The target is a DprA winged helix domain-containing protein from an Acidobacteriota bacterium.

Target sequence: MTNNGSRNGQSWARLEAYLASLHPGDVITVNDTIENTDLAPETVHIVLAALTKANLFERSGDRFTRRSAISL

Starting nanobody, numbered sequentially along its chain: QVQLVESGGGLVQAGGSLRLSCAASGLTLSGYYVGWFRQAPGKEREFVAAIILDGLRVYADSVKGRFTISRDNSKNTQYLQMNSLKPEDTAVYYCAADKISPYDYTNTFRYWGQGTQVTVSS

Predicted complex (target, then binder):
Amino acid sequence: MTNNGSRNGQSWARLEAYLASLHPGDVITVNDTIENTDLAPETVHIVLAALTKANLFERSGDRFTRRSAISL
Amino acid sequence: QVQLVESGGGLVQAGGSLRLSCAASGLTLSGYYVGWFRQAPGKEREFVAAIILDGLRVYADSVKGRFTISRDNSKNTQYLQMNSLKPEDTAVYYCAADKISPYDYTNTFRYWGQGTQVTVSS
């Protein structure tokens, strides 16, 4: 966890916007997420793992697919 | 021994509000992914909300703008404020937790509470 509040605050807002822009079926990667958010790679890995555990994404290799049904 | 205990459920009229609590013992919430899930009769359990890394709050599309998740680390408790409730929000609400890990992509959580019933009448 980082304590760079100004930069991290901007990056968290970018992450929220990036995730909100996705539609079911959209495929993203760790690199896509880094490029769109400026979050550190370790942070992106943690976030994508958490979202996959919450069944918001389906993972296959390095690809994360936004799920079309959230009701799992 | 880890325990998650939900409270705050009940019967409420459509348009009303409830605040759910998830009190944890045997683990410190800040080291865990902690989220809310719900299950209506005859339906699969679905994600509602979670706090990731004390900085990202994530919501299912169906509850965005109406539900707010928060955490009080001094009480080791996570809250779900549910406003503008609809009959479709009727379900058993579960708190769930799993240890933060960047490479655990399983779609399950290790620890679950027993659930609290929320019933929204029209």

All structures and binding outcomes here come from computation, not measurement.

The first variant gives the nanobody glycine in place of Tyr33, serine in place of Ile52 and asparagine in place of Ser101. Tyr33 (CDR1) hydrogen-bonds to the backbone of target Ile46, Ile52 (CDR2) covers target Val47, Ala50 and Leu51, and Ser101 (CDR3) grazes target Ala49. Predicted affinity decreases sharply, and no reliable complex emerges. Shrinking two large side chains probably leaves the target's nonpolar helix face uncovered. The starting design remains the template.

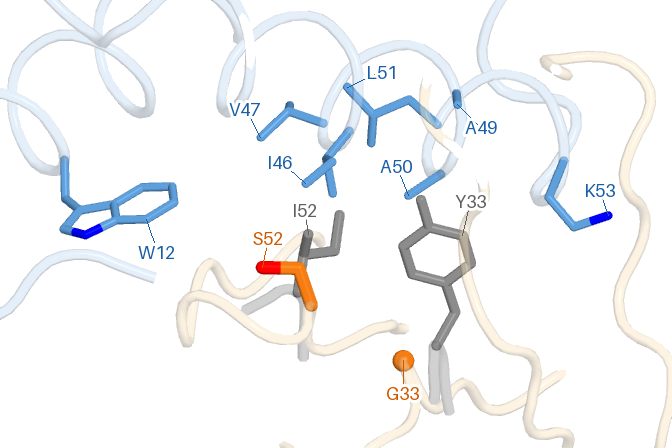
Ser52 and Gly33 overlaid on the template's pose near target Ile46, Ala50 and Leu51, with old side chains gray, new ones orange and target residues blue. In every panel, a dashed line is a polar contact in that particular model; the text goes by what most predictions agree on, which may be fewer bonds.

Next come glutamate in place of Ile52, glutamine in place of Leu53, leucine in place of Asp104 and aspartate in place of Tyr105. Ile52 and Leu53 cover nonpolar target surface, Asp104 forms a salt bridge with target Lys53, and Tyr105 rests on target Ala49, Thr52, Arg59 and Phe64. The variant scores far below the template, with its position uncertain. Polar groups on greasy surfaces and a lost charge pair are both plausible causes.

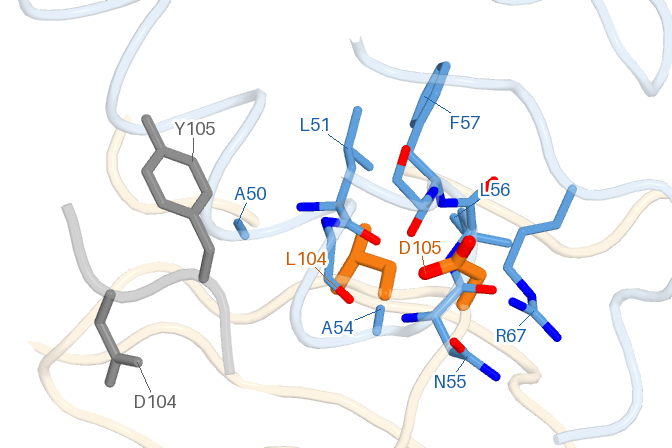
Asp105 and Leu104 overlaid on the template's pose near target Thr52, Ala54 and Asn55.

The third variant has arginine in place of Leu53, asparagine in place of Asp54 and arginine in place of Asp98. Leu53 touches target Trp12 and Ile46, Asp54 has no steady partner, and Asp98 pairs with target Lys53. It is predicted to bind much worse and cannot be placed reliably. Arg98 may repel the lysine that aspartate attracted.

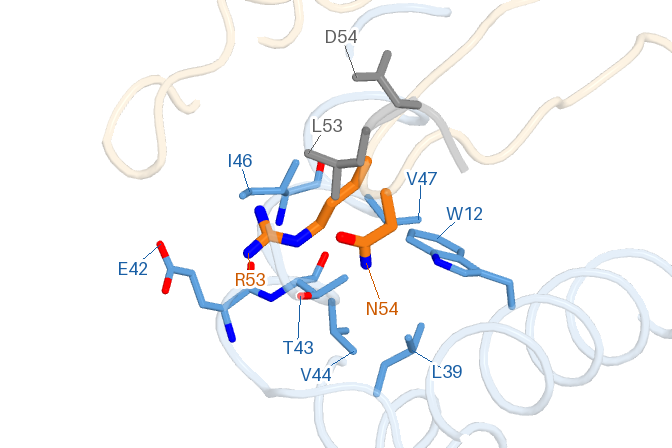
Arg53 and Asn54 overlaid on the template's pose near target Trp12 and Ile46.

Another carries arginine in place of Leu56, glycine in place of Asp104 and tyrosine in place of Phe109. Leu56 lies against target Trp12, Leu15 and Glu16, while the other two meet target Lys53. Predicted affinity decreases steeply, again without a dependable arrangement. Losing a salt bridge while pushing charge toward nonpolar residues could explain this.

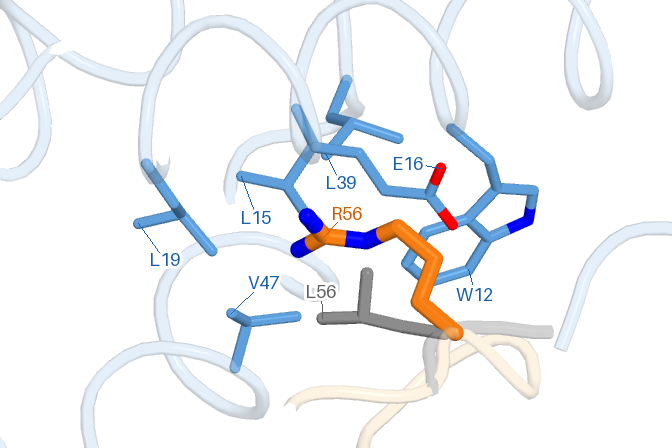
Arg56 overlaid on the template's pose near target Trp12, Leu15 and Glu16.

Now the nanobody receives proline in place of Leu53, glycine in place of Asp54 and phenylalanine in place of Tyr105. Leu53 meets target Trp12 and Ile46, Asp54 is unengaged, and Tyr105 lies by target Arg59 and Phe64. This variant is predicted to bind better and becomes the template. The binder shifts: Pro53 sits on target Ile46 and Ala50, Phe105 reaches target Leu48, and framework Phe47 finds target Ile70. Proline and glycine may reshape the CDR2 turn, and phenylalanine may suit a largely nonpolar site, but their contributions cannot be separated.

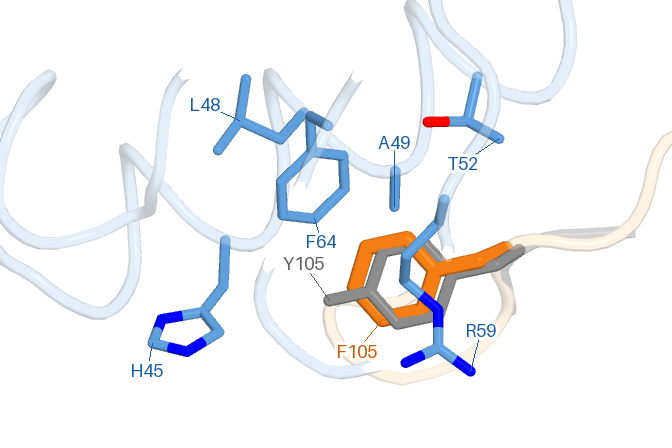
Phenylalanine in place of Tyr105 beside target Leu48, Ala49, Arg59 and Phe64.

Onto this template go leucine in place of Pro53, tyrosine in place of Gly54, glutamate in place of Asp104 and asparagine in place of Thr108. Pro53 covers target Ile46 and Ala50, Gly54 skims target Trp12, and the other two bond to target Lys53. Predicted affinity decreases greatly. Tyr54 gains contact with target Trp12, but Glu104 loses the salt bridge despite keeping its charge, suggesting that side-chain length matters there.

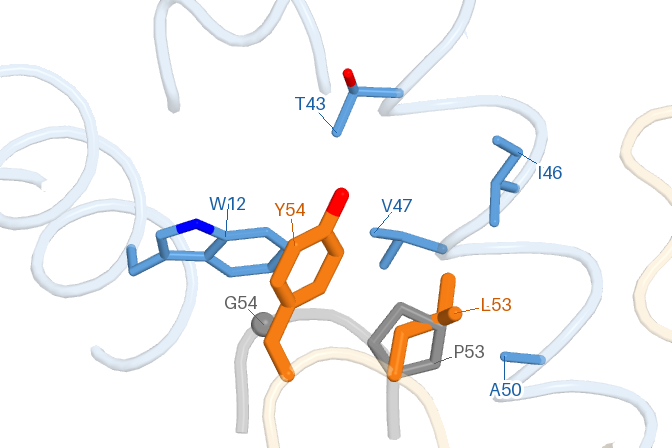
Leu53 and Tyr54 beside target Trp12, Ile46 and Val47.

The following variant takes leucine in place of Gly54, tyrosine in place of Leu56, glutamate in place of Ile100 and glycine in place of Phe105. These residues respectively neighbor target Trp12, Leu15, Ile46 and Phe64. It scores far below the template and yields no trustworthy complex. CDR3 gives up nonpolar side chains at separate sites, a likely cost.

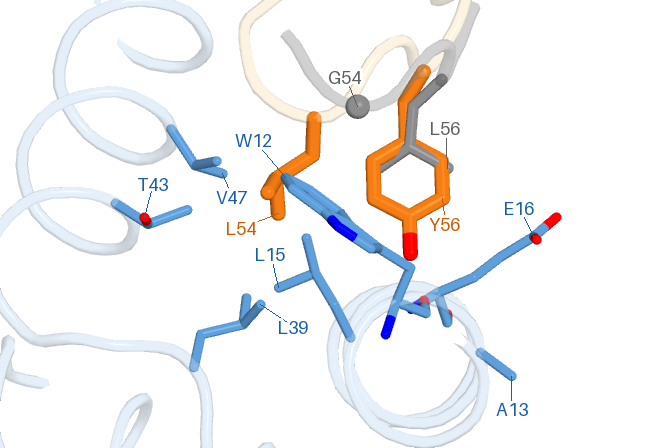
Tyr56 and Leu54 overlaid on the template's pose near target Trp12, Leu15 and Glu16.

Next are asparagine in place of Tyr33, isoleucine in place of Val34, threonine in place of Asn107 and tryptophan in place of Phe109. Tyr33 hydrogen-bonds to the backbone of target Ala50 and Ala54, Val34 has no steady contact, Asn107 bonds to target Asn55, and Phe109 leans on target Lys53. Predicted affinity increases markedly, and all four mutations enter the template. Asn33 retains only contact with target Ala50, Ile34 stays clear, and Thr107 touches lightly. Trp109 adds a hydrogen bond to the backbone of target Lys53, which phenylalanine cannot donate. That may help, though no mutation is isolated.

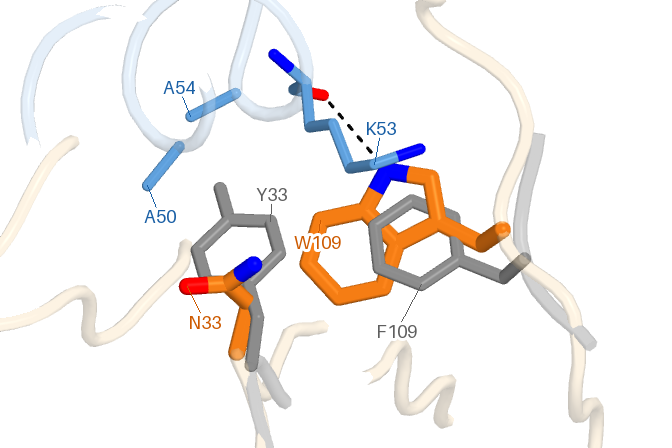
Asn33 and Trp109 beside target Ala50, Lys53 and Ala54.

The ninth variant puts tryptophan in place of Arg57, Asp98 and Asp104. Arg57 brushes target Ser71 and Leu72, and both aspartates pair with target Lys53. It is predicted to bind far worse, with no settled placement. Bulky neutral rings probably crowd the lysine while leaving its charge unbalanced.

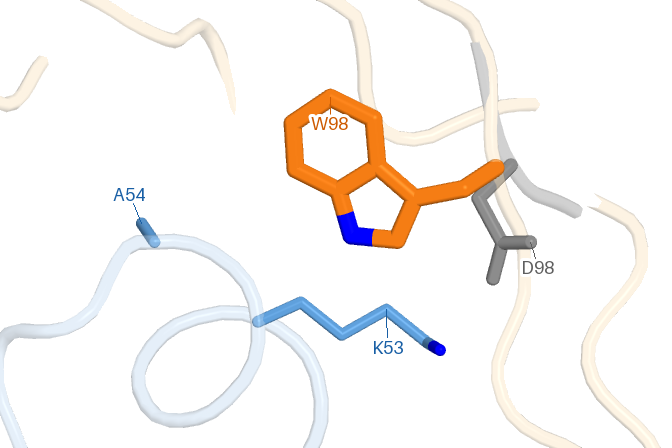
Trp98 overlaid on the template's pose near target Lys53 and Ala54.

Then come phenylalanine in place of Leu56, histidine in place of Asp98 and proline in place of Ile100, which respectively contact target Leu15, Lys53 and Ile46. The result scores well below the template. Phe56 reaches target Trp12, but His98 makes no salt bridge and Pro100 scarcely meets target Ile46. Those losses seem to outweigh the gain.

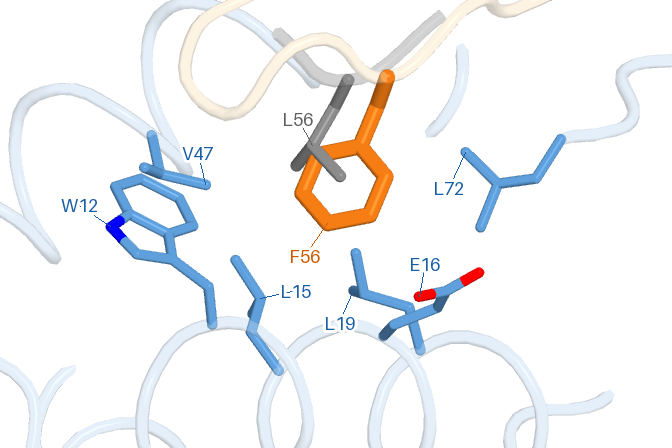
Phenylalanine in place of Leu56 beside target Trp12, Leu15 and Glu16.

Another variant has tryptophan in place of Ile52, tyrosine in place of Ser101, serine in place of Pro102 and methionine in place of Phe105. Ile52 covers target Ala50 and Leu51, Ser101 and Pro102 lie by target Ile46, and Phe105 spans target Leu48 to Phe64. A large decrease in affinity is predicted. Ser102 hydrogen-bonds to target Lys53, but the binder shifts, and Asn33 and Pro53 lose helix contacts. Trp52 may be too large for the original fit.

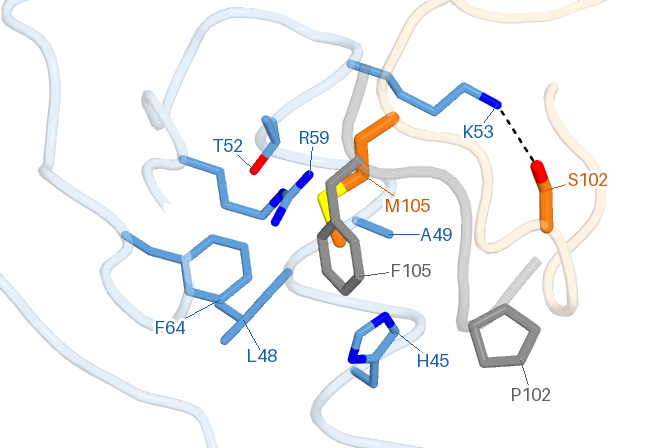
Met105 and Ser102 beside target Ala49, Lys53, Arg59 and Phe64.

Next the nanobody gets asparagine in place of Val58, aspartate in place of Thr106 and tyrosine in place of Thr108. Val58 touches target Ala54, and both threonines hydrogen-bond to target Lys53. It is predicted to bind much worse. Yet Asn58 bonds to the backbone of target Ala54, Asp106 adds a salt bridge to target Lys53, and Tyr108 keeps its backbone bond. The contacts do not explain the decrease.

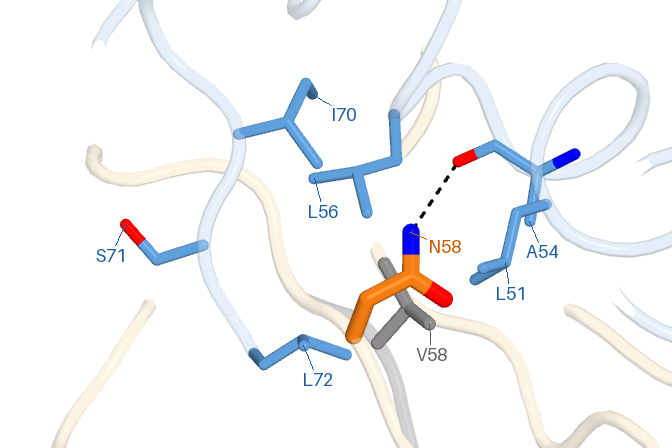
Asparagine in place of Val58 beside target Ala54, Ile70 and Leu72.

The thirteenth variant carries phenylalanine in place of Asn33, histidine in place of Pro102 and tyrosine in place of Thr106. Asn33 meets target Ala50, Pro102 meets target Glu42 and Ile46, and Thr106 bonds to target Lys53. Predicted affinity decreases sharply. Phe33 reaches the lysine, but His102 disengages and Tyr106 loses its hydrogen bonds, probably loosening CDR3.

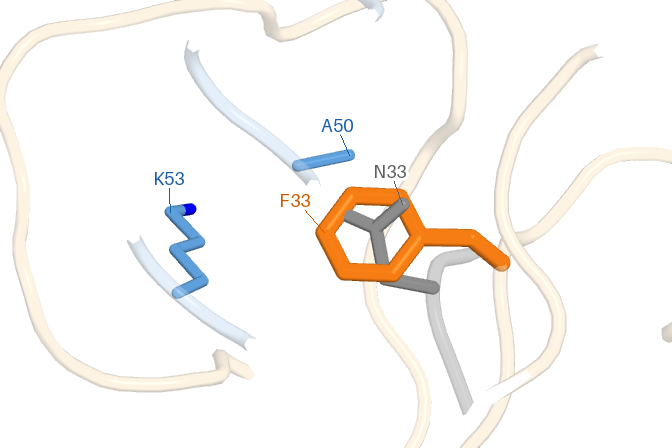
Phenylalanine in place of Asn33 beside target Ala50 and Lys53.

Now tryptophan goes in place of Pro53, Ser101 and Pro102, all near target Ile46, and tyrosine in place of Leu56, which touches target Leu15 and Glu16. This scores far below the template. Trp53 and Tyr56 both reach target Trp12, while Ile100 leaves target Ile46. Added bulk and the loss of the prolines may distort the loops.

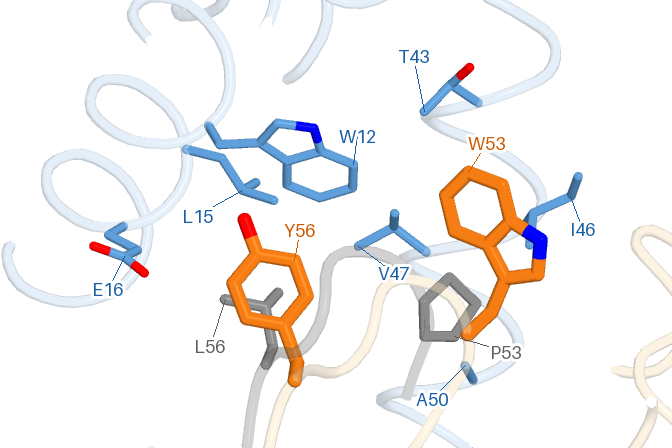
Trp53 and Tyr56 beside target Trp12, Leu15 and Ile46.

The next set is tyrosine in place of Asn33, aspartate in place of Gly54, tyrosine in place of Phe105 and phenylalanine in place of Trp109. The outgoing residues respectively adjoin target Ala50, Trp12, Phe64 and Lys53. With these starting residues restored, predicted affinity decreases greatly. Both tyrosines make hydrogen bonds, to target Ala54 and His45, but the bond from position 109 disappears and Ile100 leaves target Ile46. At least part of the earlier gains probably lies at these positions.

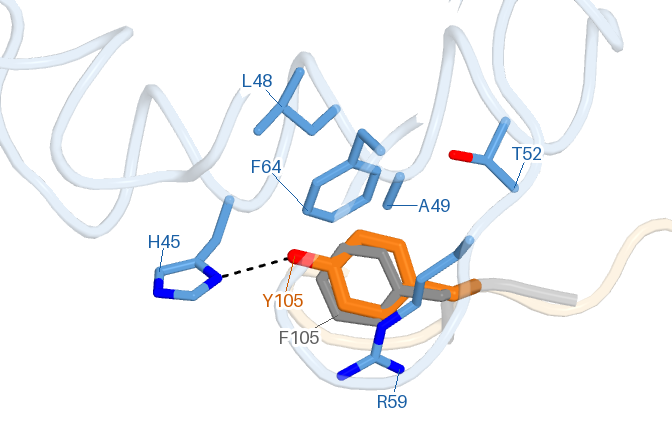
Tyrosine in place of Phe105 beside target His45, Leu48, Arg59 and Phe64.

Another variant uses isoleucine in place of Val58, leucine in place of Tyr59, asparagine in place of Asp98 and isoleucine in place of Thr107. Val58 touches target Ala54, Tyr59 pairs its backbone with target Ser71, Asp98 binds target Lys53, and Thr107 grazes that lysine. It is predicted to bind worse. Ile58 covers more nonpolar surface and Leu59 keeps the backbone bond, so the salt bridge missing at Asn98 is a likely cause.

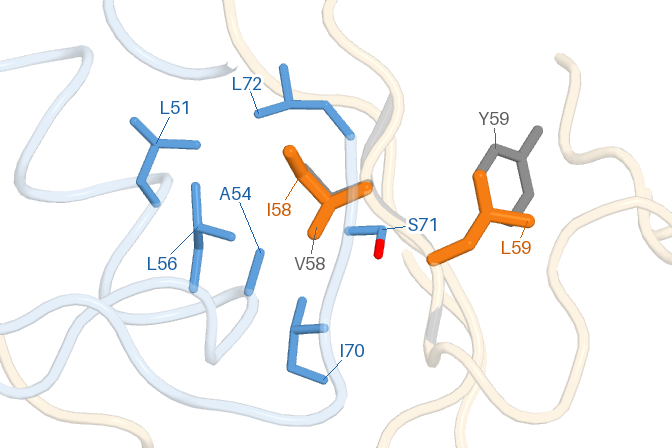
Ile58 and Leu59 beside target Leu51, Ala54, Ser71 and Leu72.

Then come aspartate in place of Pro53, glutamate in place of Tyr59, tyrosine in place of Phe105 and phenylalanine in place of Trp109. The old residues respectively engage target Ile46, Ser71, Phe64 and Lys53. The variant scores below the template. Glu59 and Phe109 lose hydrogen bonds, Tyr105 leaves target Leu48, and Asp53 sets a charge against target Trp12 and Ile46. Any of these could contribute.

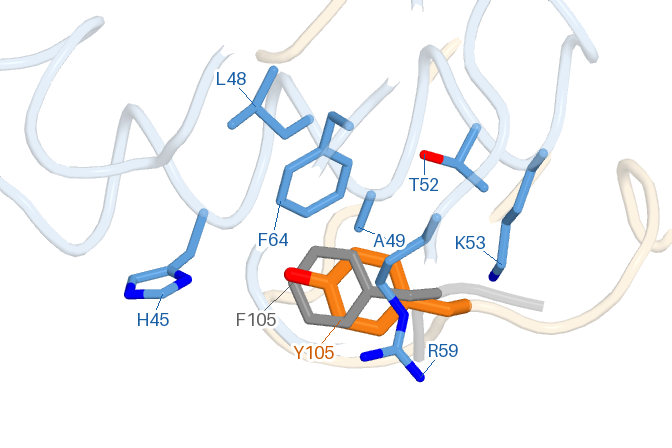
Tyrosine in place of Phe105 beside target Ala49, Arg59 and Phe64.

The next variant has isoleucine in place of Val58, methionine in place of Tyr59 and aspartate in place of Phe105, whose partners include target Ala54, Ser71 and Phe64 respectively. Predicted affinity decreases. Ile58 again widens its contacts and Met59 keeps the backbone bond, but Asp105 merely skims target Arg59. That nearby positive charge apparently does not make up for the ring's nonpolar contacts.

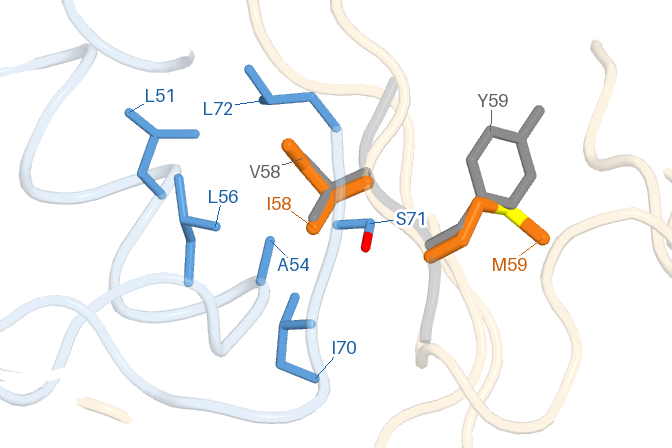
Ile58 and Met59 beside target Leu51, Ala54, Ser71 and Leu72.

A further variant takes alanine in place of Gly54, isoleucine in place of Leu56, proline in place of Asp98 and tryptophan in place of Phe105, which respectively border target Trp12, Leu15, Lys53 and Phe64. It is predicted to bind far worse. Trp105 extends to target His45, but Pro98 forms no salt bridge and Thr106 loses a hydrogen bond to target Lys53. A weaker hold on the lysine is again a plausible reason.

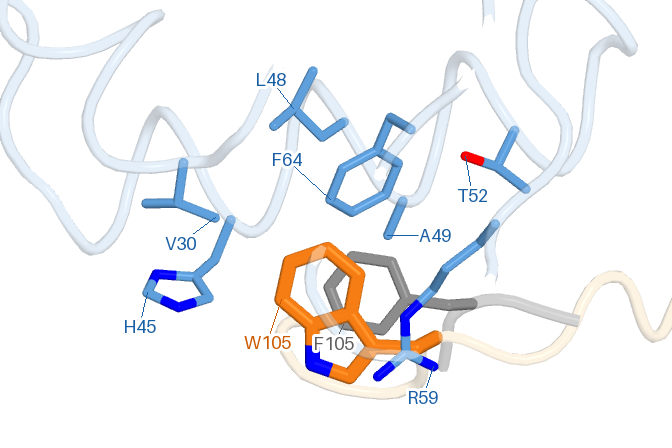
Tryptophan in place of Phe105 beside target His45, Leu48, Arg59 and Phe64.

The best design is the eighth variant, predicted to bind far better than the start and with a confidently modelled interface. It carries Asn33, Ile34, Pro53, Gly54, Phe105, Thr107 and Trp109.

Final sequence: QVQLVESGGGLVQAGGSLRLSCAASGLTLSGYNIGWFRQAPGKEREFVAAIIPGGLRVYADSVKGRFTISRDNSKNTQYLQMNSLKPEDTAVYYCAADKISPYDFTTTWRYWGQGTQVTVSS

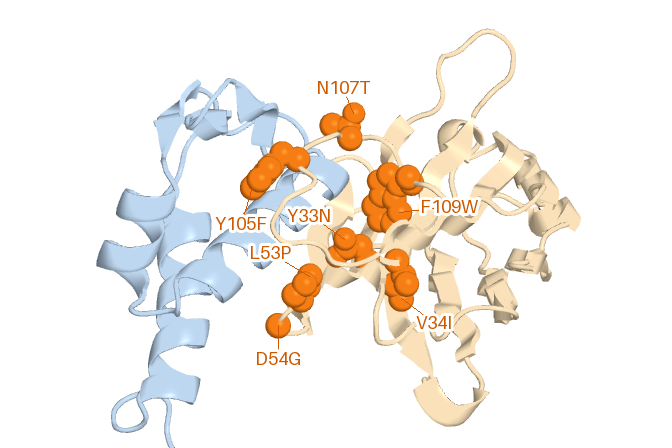
The final complex, with the target pale blue, the binder pale orange and side chains that differ from the start as orange spheres.

The predictions favor a binder that surrounds target Lys53, with salt bridges from Asp98 and Asp104 and hydrogen bonds from Thr106, Thr108 and Trp109. Along the same helix, they favor moderately sized nonpolar residues: Ile52, Pro53, Ile100 and Pro102 over target Ile46, Ala50 and Leu51, with compact Asn33 alongside and glycine at binder position 54. Phe105 suits the patch around target Leu48 and Phe64, and Leu56 suits target Leu15. At the edge, Val58 meets target Ala54, while Phe47, Tyr59, Asp61 and Lys64 hold the target's tail from Ala69 to Leu72.

The predictions disfavor replacing either lysine-binding aspartate, putting charge on the nonpolar patches, and crowding the loops with large aromatics, even when these add contacts. Because every variant combines mutations, each preference for a single residue remains an inference.